# Tuning a nanobody against a YokE-like PH domain

A histidine on one strand of the target lay against three consecutive residues of the nanobody's CDR3 loop, making it the landmark of this site. The target was a YokE-like PH domain-containing protein from Bifidobacterium crudilactis, possibly just one domain of it, and the binder was a 114-residue nanobody. All structures and outcomes here came from a structure prediction model, and real binding may differ.

Target sequence: MAAANRQDILQYLAQHDIHVNADTPMVWAEKDTRGLGAALGAFAQLAGSRYFVAVFTPERLILVRMTLGGKINVEEPFIVFDSATTKVTMKKMFLNMQYLTVLRTEDGHRMKLLASNAKGVEKREFNRSSAVKEMLGLQDKQ

Starting nanobody: QVQLQESGGGLVQAGGSLRLSCAASGSISSSYQMGWYRQAPGKQREFVAISVLGIISYAGSVKGRFTISRDNAKNTVYLQMNSLEPEDTAVYYCNVETLDDDYWGQGTQVTVSA

Structure prediction before any mutation:
Amino acid sequence: MAAANRQDILQYLAQHDIHVNADTPMVWAEKDTRGLGAALGAFAQLAGSRYFVAVFTPERLILVRMTLGGKINVEEPFIVFDSATTKVTMKKMFLNMQYLTVLRTEDGHRMKLLASNAKGVEKREFNRSSAVKEMLGLQDKQ
Amino acid sequence: QVQLQESGGGLVQAGGSLRLSCAASGSISSSYQMGWYRQAPGKQREFVAISVLGIISYAGSVKGRFTISRDNAKNTVYLQMNSLEPEDTAVYYCNVETLDDDYWGQGTQVTVSA
């Protein structure tokens, strides 16, 4: 069936009692496995979701797991991080097509995402990463 | 380093109840997602329940019968399983998810007889 859009993400979250503003920032992203060790890269290929819609709220950063075909992966739960303890930075990558988006917690855990800046994400009502960086005042710092 | 130890599994008749516990050793922030997964013989591991920052979510197959709860002071998560059915038979695993690490227990067997 058709790939999920913003409204599908909002409805999915509402089914789990997560209610966010209809215009909350959302980016399409994939896990960045570049620069990880071979063991971690192999593990990532075998185990976890590679694609997410990252939903930014004042209280929570929510990663909705997506299939390559752009549908919500309902077989696995979303992932939630506390916005107060999770620092987000975004840095422009390769011809302005992606932003390296780094999530860090104060206890040293870290995740890297390649957040899409492709114009096509707007057809699905997702934000380009450049717009989210501006809207949220995110730092360029890596 | 985080270690997770499940307990409370066993054999129970259909319609019965069990309460699983998962104690975490080491430092775990109460803001990290904790959850339960299960794996029946010959099947892929499946999500059962998660708890994070006041959010609770269940797999459709267990909603209304299972209840996850969490005691942050004891670094322990619980799964109350009611109205058990033979299809609930599986090894149940505790999970903690951080940004870059997944921590898993060794699992506890739950067997539900007809």

Numbering ran sequentially along each chain, not by an antibody scheme. The histidine was the target's His109, met by the binder's Thr98, Leu99 and Asp100. CDR2 and two framework aromatics covered the target's Pro77, Phe78 and Val80, while Tyr32 of CDR1 reached its Asp107. Each mutant was compared with the parent, meaning the best design up to that point.

## 1. D101Q

The CDR3 change D101Q left predicted binding about the same. Asp101 had only grazed the target's His109, and glutamine did likewise, so removing the charge altered little at the interface. The starting design remained the parent.

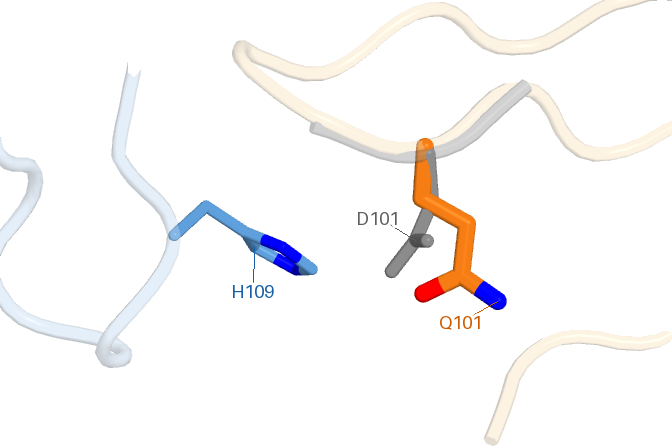
D101Q beside the target's His109, with the old side chain in gray, the new one in orange and target residues in blue. Each close-up shows one of several predicted models, with close polar atoms joined by dashes; the text counts only contacts that most of the models share.

## 2. L99A, D100S, D101G

Together, L99A, D100S and D101G were predicted to impair binding severely. The model could no longer place the nanobody reliably. Leu99 had nestled among the target's Phe81, Leu103, Arg104, Thr105, His109, Arg110 and Met111, and Asp100 had hydrogen-bonded to His109 and the Arg110 backbone. Smaller residues probably could not fill these roles, though no single change could be blamed. The mutant was dropped.

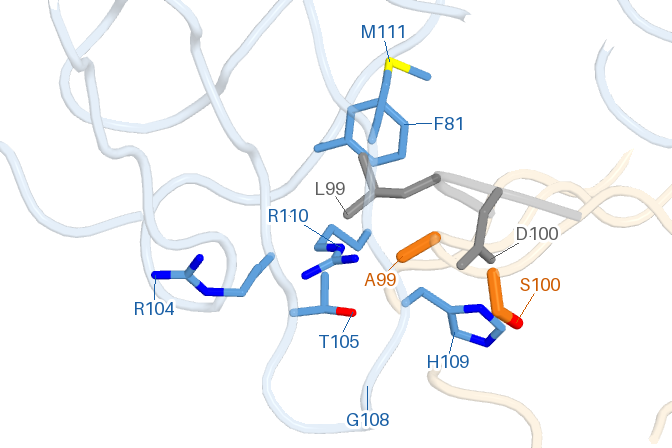
L99A and D100S, overlaid on the parent's pose, near the target's Phe81, His109, Arg110 and Met111.

## 3. Y32L, S57Q, D100Q

Combining Y32L, S57Q and D100Q made no appreciable difference to predicted binding. The nanobody moved: Leu32 lacked the tyrosine's hydrogen bond to the target's Asp107, and Gln100 let go of His109. In CDR2, Gln57 traded serine's bond to the target's His16 for one to the Phe78 backbone, and the binder's Ser31 bonded to Glu106. Gains may have offset losses, and the parent stood.

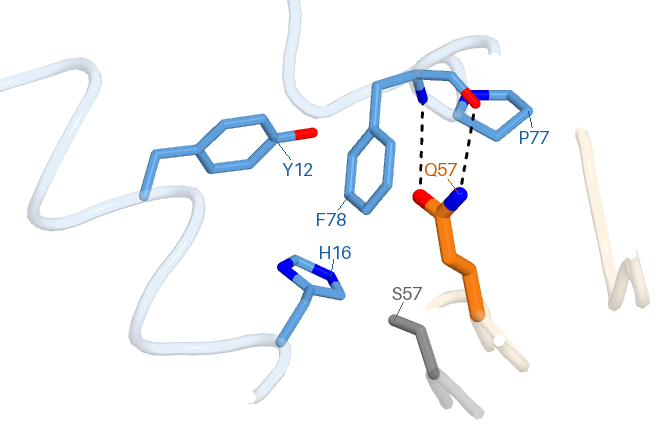
S57Q with the target's His16, Pro77 and Phe78.

## 4. S31I

S31I, in CDR1, was predicted to impair binding greatly and was discarded. No dependable complex emerged, although Ser31 had only brushed the target's Asp82 and Thr85. Such light contact did not explain the result; a branched, nonpolar side chain may have crowded this polar edge.

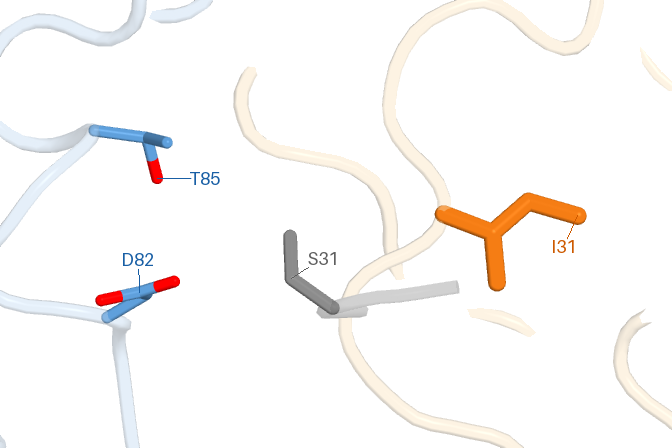
S31I, superimposed on the parent's pose, beside the target's Asp82 and Thr85.

## 5. L99P

With L99P, the model predicted a large impairment of binding and found no convincing arrangement of the two proteins. Proline lacks leucine's reach toward the target's Phe81, Leu103 and Met111, and it also constrains the backbone. Either could have unseated CDR3, so Leu99 stayed.

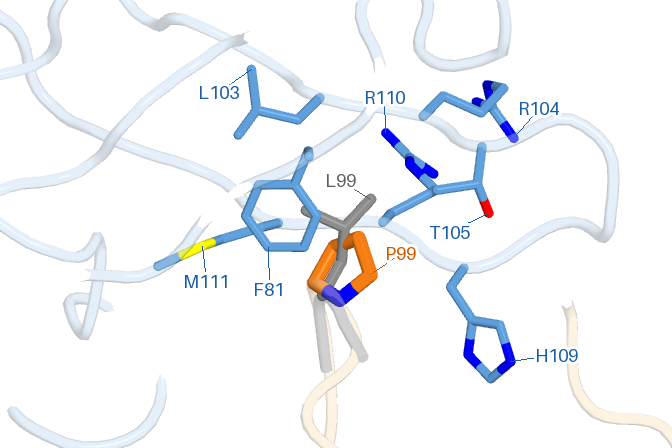
L99P amid the target's Phe81, Leu103, His109 and Met111.

## 6. I56K, S57A, D102N

The changes I56K, S57A and D102N were predicted to improve binding, and this mutant became the parent. Ala57 gave up serine's hydrogen bond to the target's His16 but rested against both that ring and Phe78, a reasonable setting for a methyl group. Lys56 came just within reach of His16, position 102 stayed clear of the target, and the framework's Tyr37 lost contact with Pro77. The benefit could not be assigned to any one change.

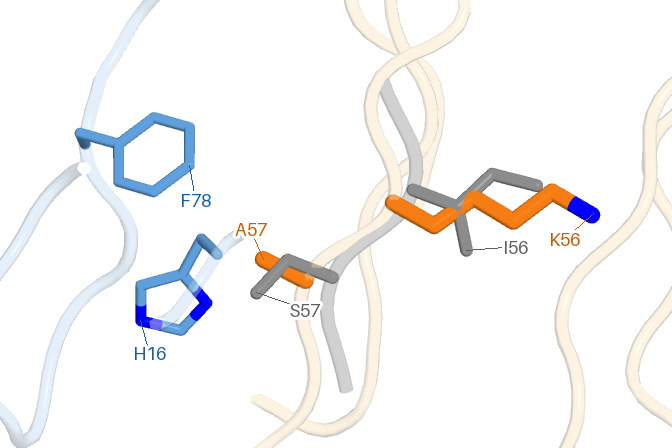
S57A and I56K next to the target's His16 and Phe78.

## 7. D101T

D101T was predicted to improve binding and was carried forward. Threonine only skimmed the target's His109, where aspartate had made no lasting contact in this parent. Nearby, however, the binder's Thr98 gained a hydrogen bond to His109, and the Asp100 backbone gained one to the target's Gln45. Since glutamine had removed the same charge without effect in the earlier parent, threonine's branched shape may have helped by settling the loop.

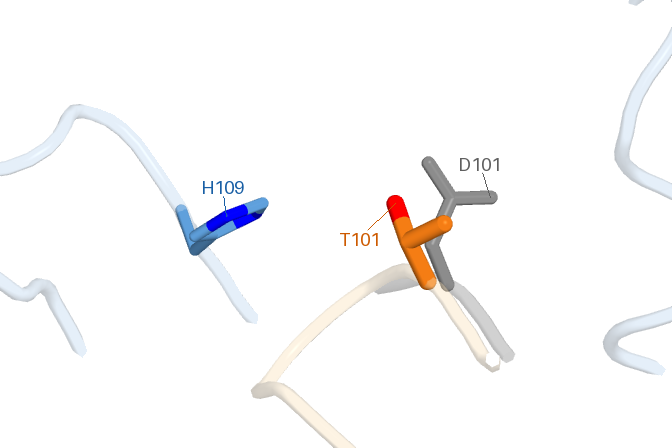
D101T near the target's His109.

## 8. D100L

Introducing D100L was predicted to impair binding. Leucine still lay against the target's His109, but the hydrogen bonds to His109, Gln45 and the Arg110 backbone disappeared. The nanobody repositioned, with CDR1 bonding to the target's Glu106 while Gln33 released the Phe78 and Val80 backbone. Aspartate's polar contacts seemed to help hold this parent in place, and it was retained.

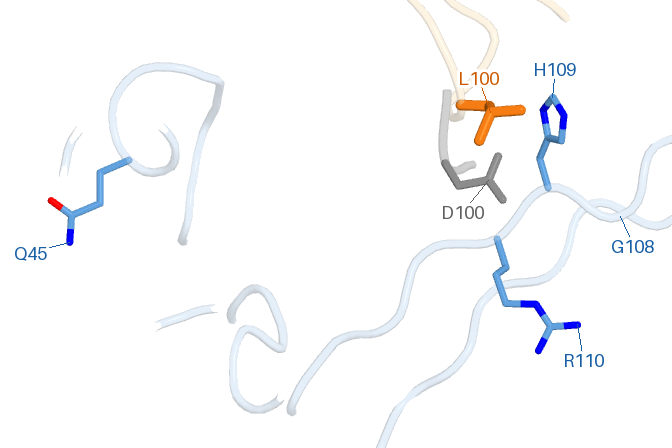
D100L with the target's Gln45, His109 and Arg110.

## 9. S31G, I50F, D100E

A steep drop in predicted binding followed S31G, I50F and D100E, and none was kept. Gly31 lost serine's contact with the target's Asp82, while Phe50 covered Pro77 and Phe78 as isoleucine had. Glu100 held on to His109 but missed Gln45 and the Arg110 backbone, and the binder's Thr98 lost its hydrogen bond to His109. The longer acid may have fitted poorly, though its share was not isolated.

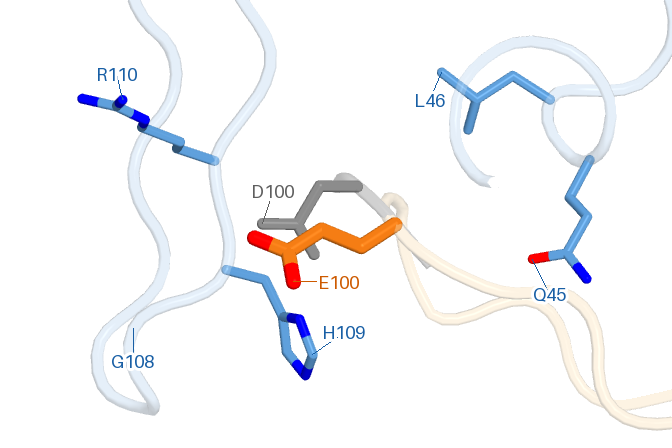
D100E near the target's Gln45, His109 and Arg110.

## 10. Q33R

Q33R was predicted to impair binding sharply. In CDR1, Gln33 had lain against the target's Ile79 and hydrogen-bonded to the backbone of Phe78 and Val80. An amide suits an exposed strand edge because it can both donate and accept hydrogen bonds. Arginine lost these contacts and brought a positive charge close to the target's Arg65, probably adding repulsion. The parent kept its glutamine.

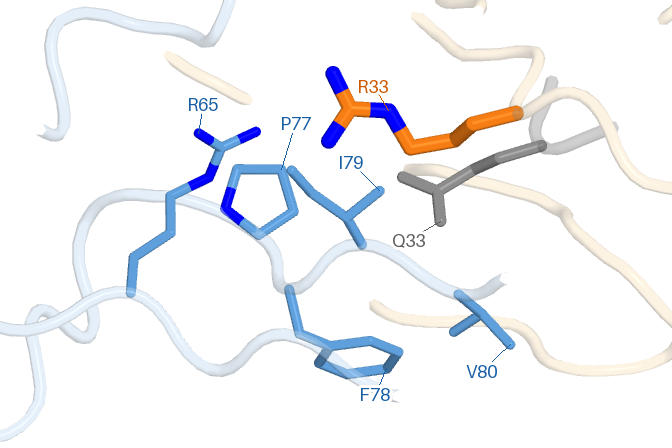
Q33R beside the target's Arg65, Phe78, Ile79 and Val80.

## 11. Y32N, L53H, T98Q

For Y32N, L53H and T98Q together, the prediction was a major impairment of binding. Asn32 lacked the tyrosine's hydrogen bonds to the target's Thr105 and Asp107, His53 stayed by Asp82 but lost the backbone bond to Arg60, and Gln98 came away from His109. The nanobody also slid, taking its Phe47 and Ile50 off the target's Pro77. With losses in every CDR, no single cause stood out, and the mutant was set aside.

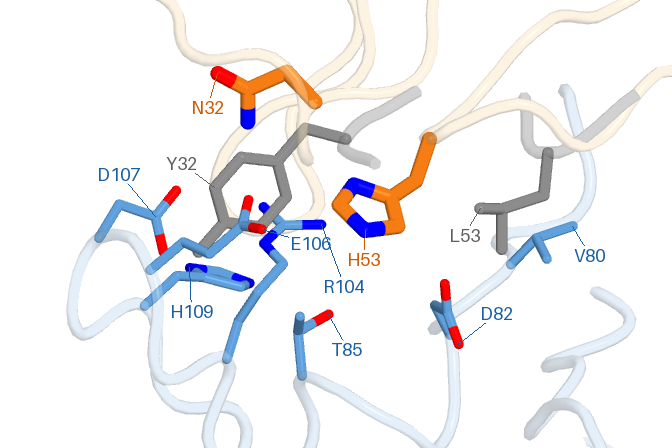
Y32N and L53H among the target's Val80, Asp82, Arg104 and Asp107.

## 12. Q33I, V52L, L53R

Q33I, V52L and L53R were predicted to impair binding heavily, leaving no trustworthy model of the complex. Isoleucine could not offer Gln33's side-chain hydrogen bonds, leucine added bulk where Val52 had met the target's Val80, and Arg53 put a positive charge near the target's Arg60. Any of these might have contributed, and the parent was unchanged.

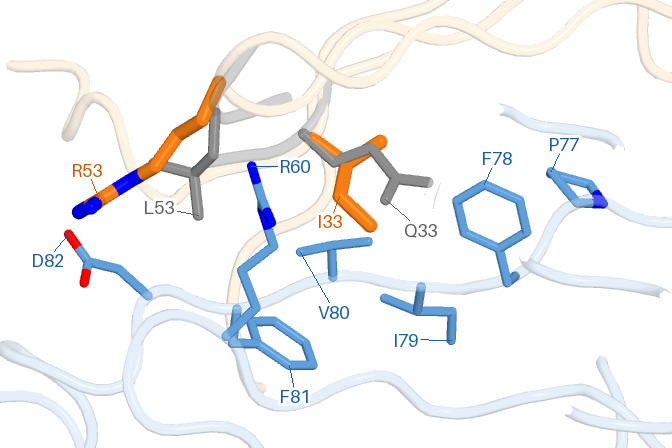
L53R and Q33I, laid over the parent's pose, with the target's Arg60, Phe78, Val80 and Asp82.

## 13. I55A, E97I, L99Y

The mutant carrying I55A, E97I and L99Y was predicted to bind far more weakly and was not pursued. Ile55 had sat among the target's Ile18, Arg60, Phe78 and Val80, whereas alanine merely approached Arg60. Ile97 touched Pro77 and Ile79 but forfeited glutamate's salt bridge with the target's Arg65. Tyr99 contacted only His109, perhaps being too large for leucine's pocket. The nanobody adopted a different position, and these losses could not be weighed separately.

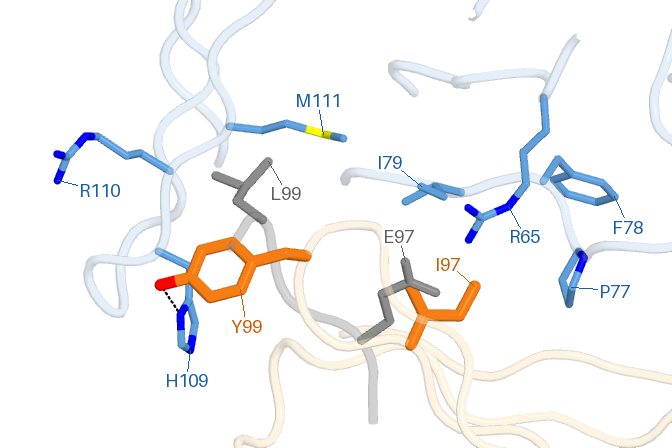
L99Y and E97I with the target's Arg65, Ile79, His109 and Met111.

## 14. L99V

L99V was predicted to impair binding greatly, so leucine stayed. Valine, one carbon smaller, still touched the target's Phe81, His109, Arg110 and Met111 but fell short of Leu103, Arg104 and Thr105. The binder's Gln33 also lost its bonds to the target's backbone. Taken with proline, this suggested that the pocket needed leucine's length and shape as well as its nonpolar character.

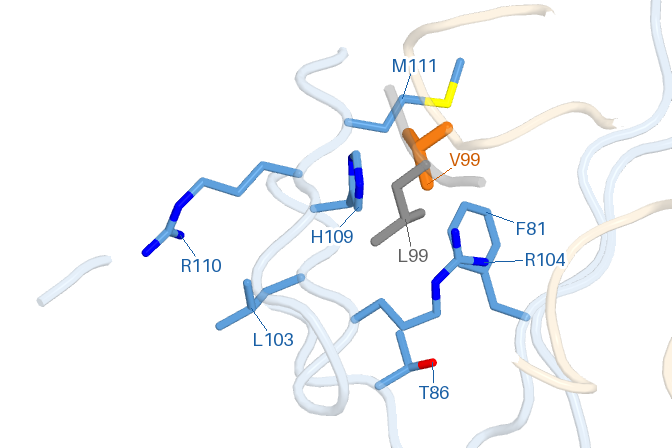
L99V among the target's Phe81, Leu103, Arg104 and Met111.

## 15. L53P

In CDR2, L53P was predicted to impair binding. Proline preserved the backbone hydrogen bond to the target's Arg60 but lost leucine's contact with Asp82, and the binder's Asp100 parted from Gln45. The leucine side chain therefore seemed to contribute something of its own, and the change was not adopted.

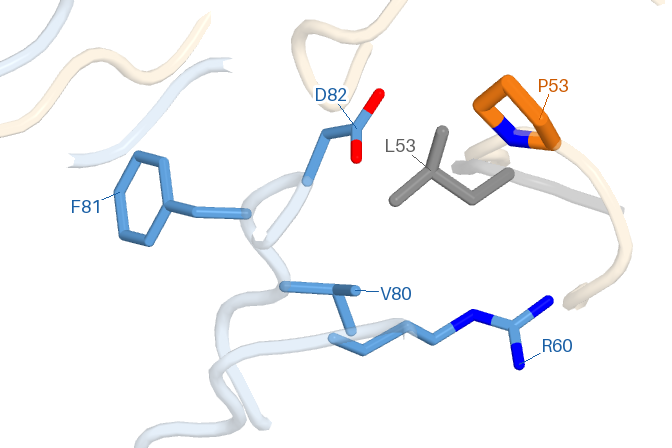
L53P near the target's Arg60 and Asp82.

## 16. Y32F

Removing a hydroxyl with Y32F was predicted to impair binding, and the parent stood. Phenylalanine lay against the target's Thr105, Asp107 and His109 without the tyrosine's hydrogen bonds to the first two. The binder's Asp100 again lost its bond to Gln45. A large ring held against this polar patch may have been costly without a hydroxyl to engage it.

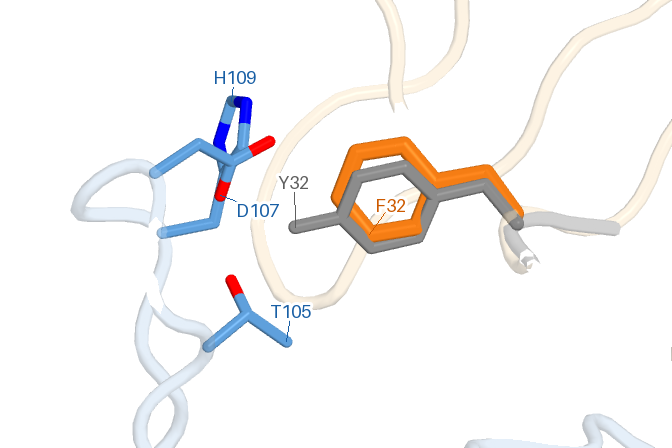
Y32F against the target's Thr105, Asp107 and His109.

## 17. I55W, T101S, Y103Q

Making I55W, T101S and Y103Q was predicted to impair binding drastically, and the model could not settle on a complex. The binder's Thr101 and Tyr103 had been only marginally in touch with the target's His109, while Ile55 had fitted among Ile18, Arg60, Phe78 and Val80. Tryptophan overfilling that space was plausible but not separately tested. All three changes were discarded.

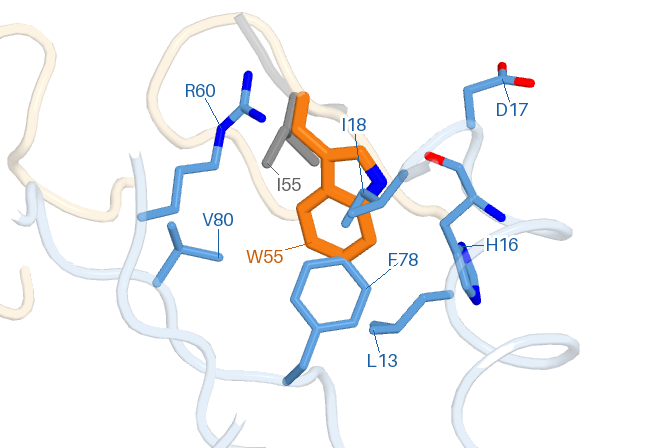
I55W, placed on the parent's pose, near the target's Ile18, Arg60, Phe78 and Val80.

## 18. Y32P

Y32P was predicted to improve binding and gave the new parent. Proline made no lasting contact with the target, giving up the tyrosine's bonds to Thr105 and Asp107, and the link to Gln45 also went. Instead, the binder's Ser29 settled against Asp107, and Ser30 hydrogen-bonded to Glu106 through both backbone and side chain. Proline probably reshaped CDR1 so that its serines met this acidic loop, whereas phenylalanine had left a nonpolar ring there.

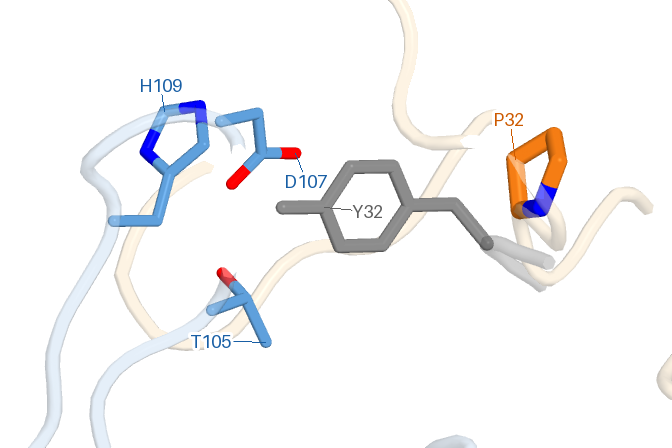
Y32P with the target's Thr105, Asp107 and His109.

## What the predictions favored

The best design overall carried Y32P, I56K, S57A, D101T and D102N. It was predicted to bind far better than the starting nanobody, with a confidently modelled interface.

Final nanobody: QVQLQESGGGLVQAGGSLRLSCAASGSISSSPQMGWYRQAPGKQREFVAISVLGIKAYAGSVKGRFTISRDNAKNTVYLQMNSLEPEDTAVYYCNVETLDTNYWGQGTQVTVSA

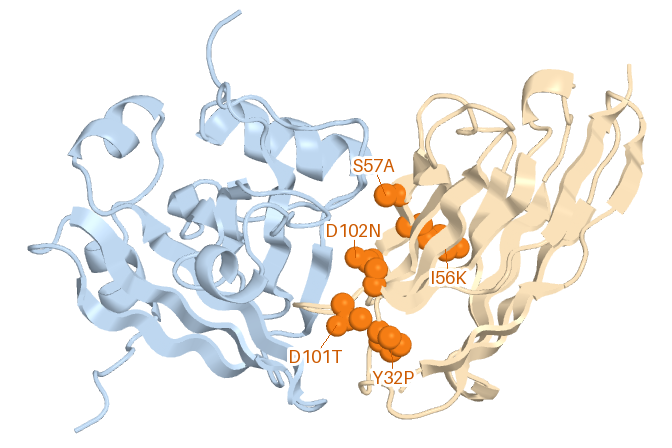
The final complex, with the target in pale blue, the binder in pale orange and side chains that differ from the start as orange spheres.

The predictions favored leucine at binder position 99, filling the pocket around the target's Phe81, Leu103 and Met111. Beside it, the small polar Thr98 and Asp100 hydrogen-bonded to His109, supported by Tyr103, with threonine preferred to aspartate at 101. Along the target's strand, the favored design used Gln33 to bond to the Phe78 and Val80 backbone and the acidic Glu97 to pair with Arg65.

The nonpolar surface around the target's Pro77, Phe78 and Val80 was covered by the binder's Tyr37 and Phe47 and the modest aliphatic side chains of Ile50, Val52, Ile55 and Ala57, with Leu53 alongside. Several of these were tested only in combination or not at all. At the target's Glu106 and Asp107, the model preferred CDR1 serines with proline at 32.

The predictions argued against shortening Leu99 or Leu53, putting a positive charge at 33 near the target's Arg65, and placing isoleucine at 31, phenylalanine at 32 or leucine at 100, where the facing surface was polar.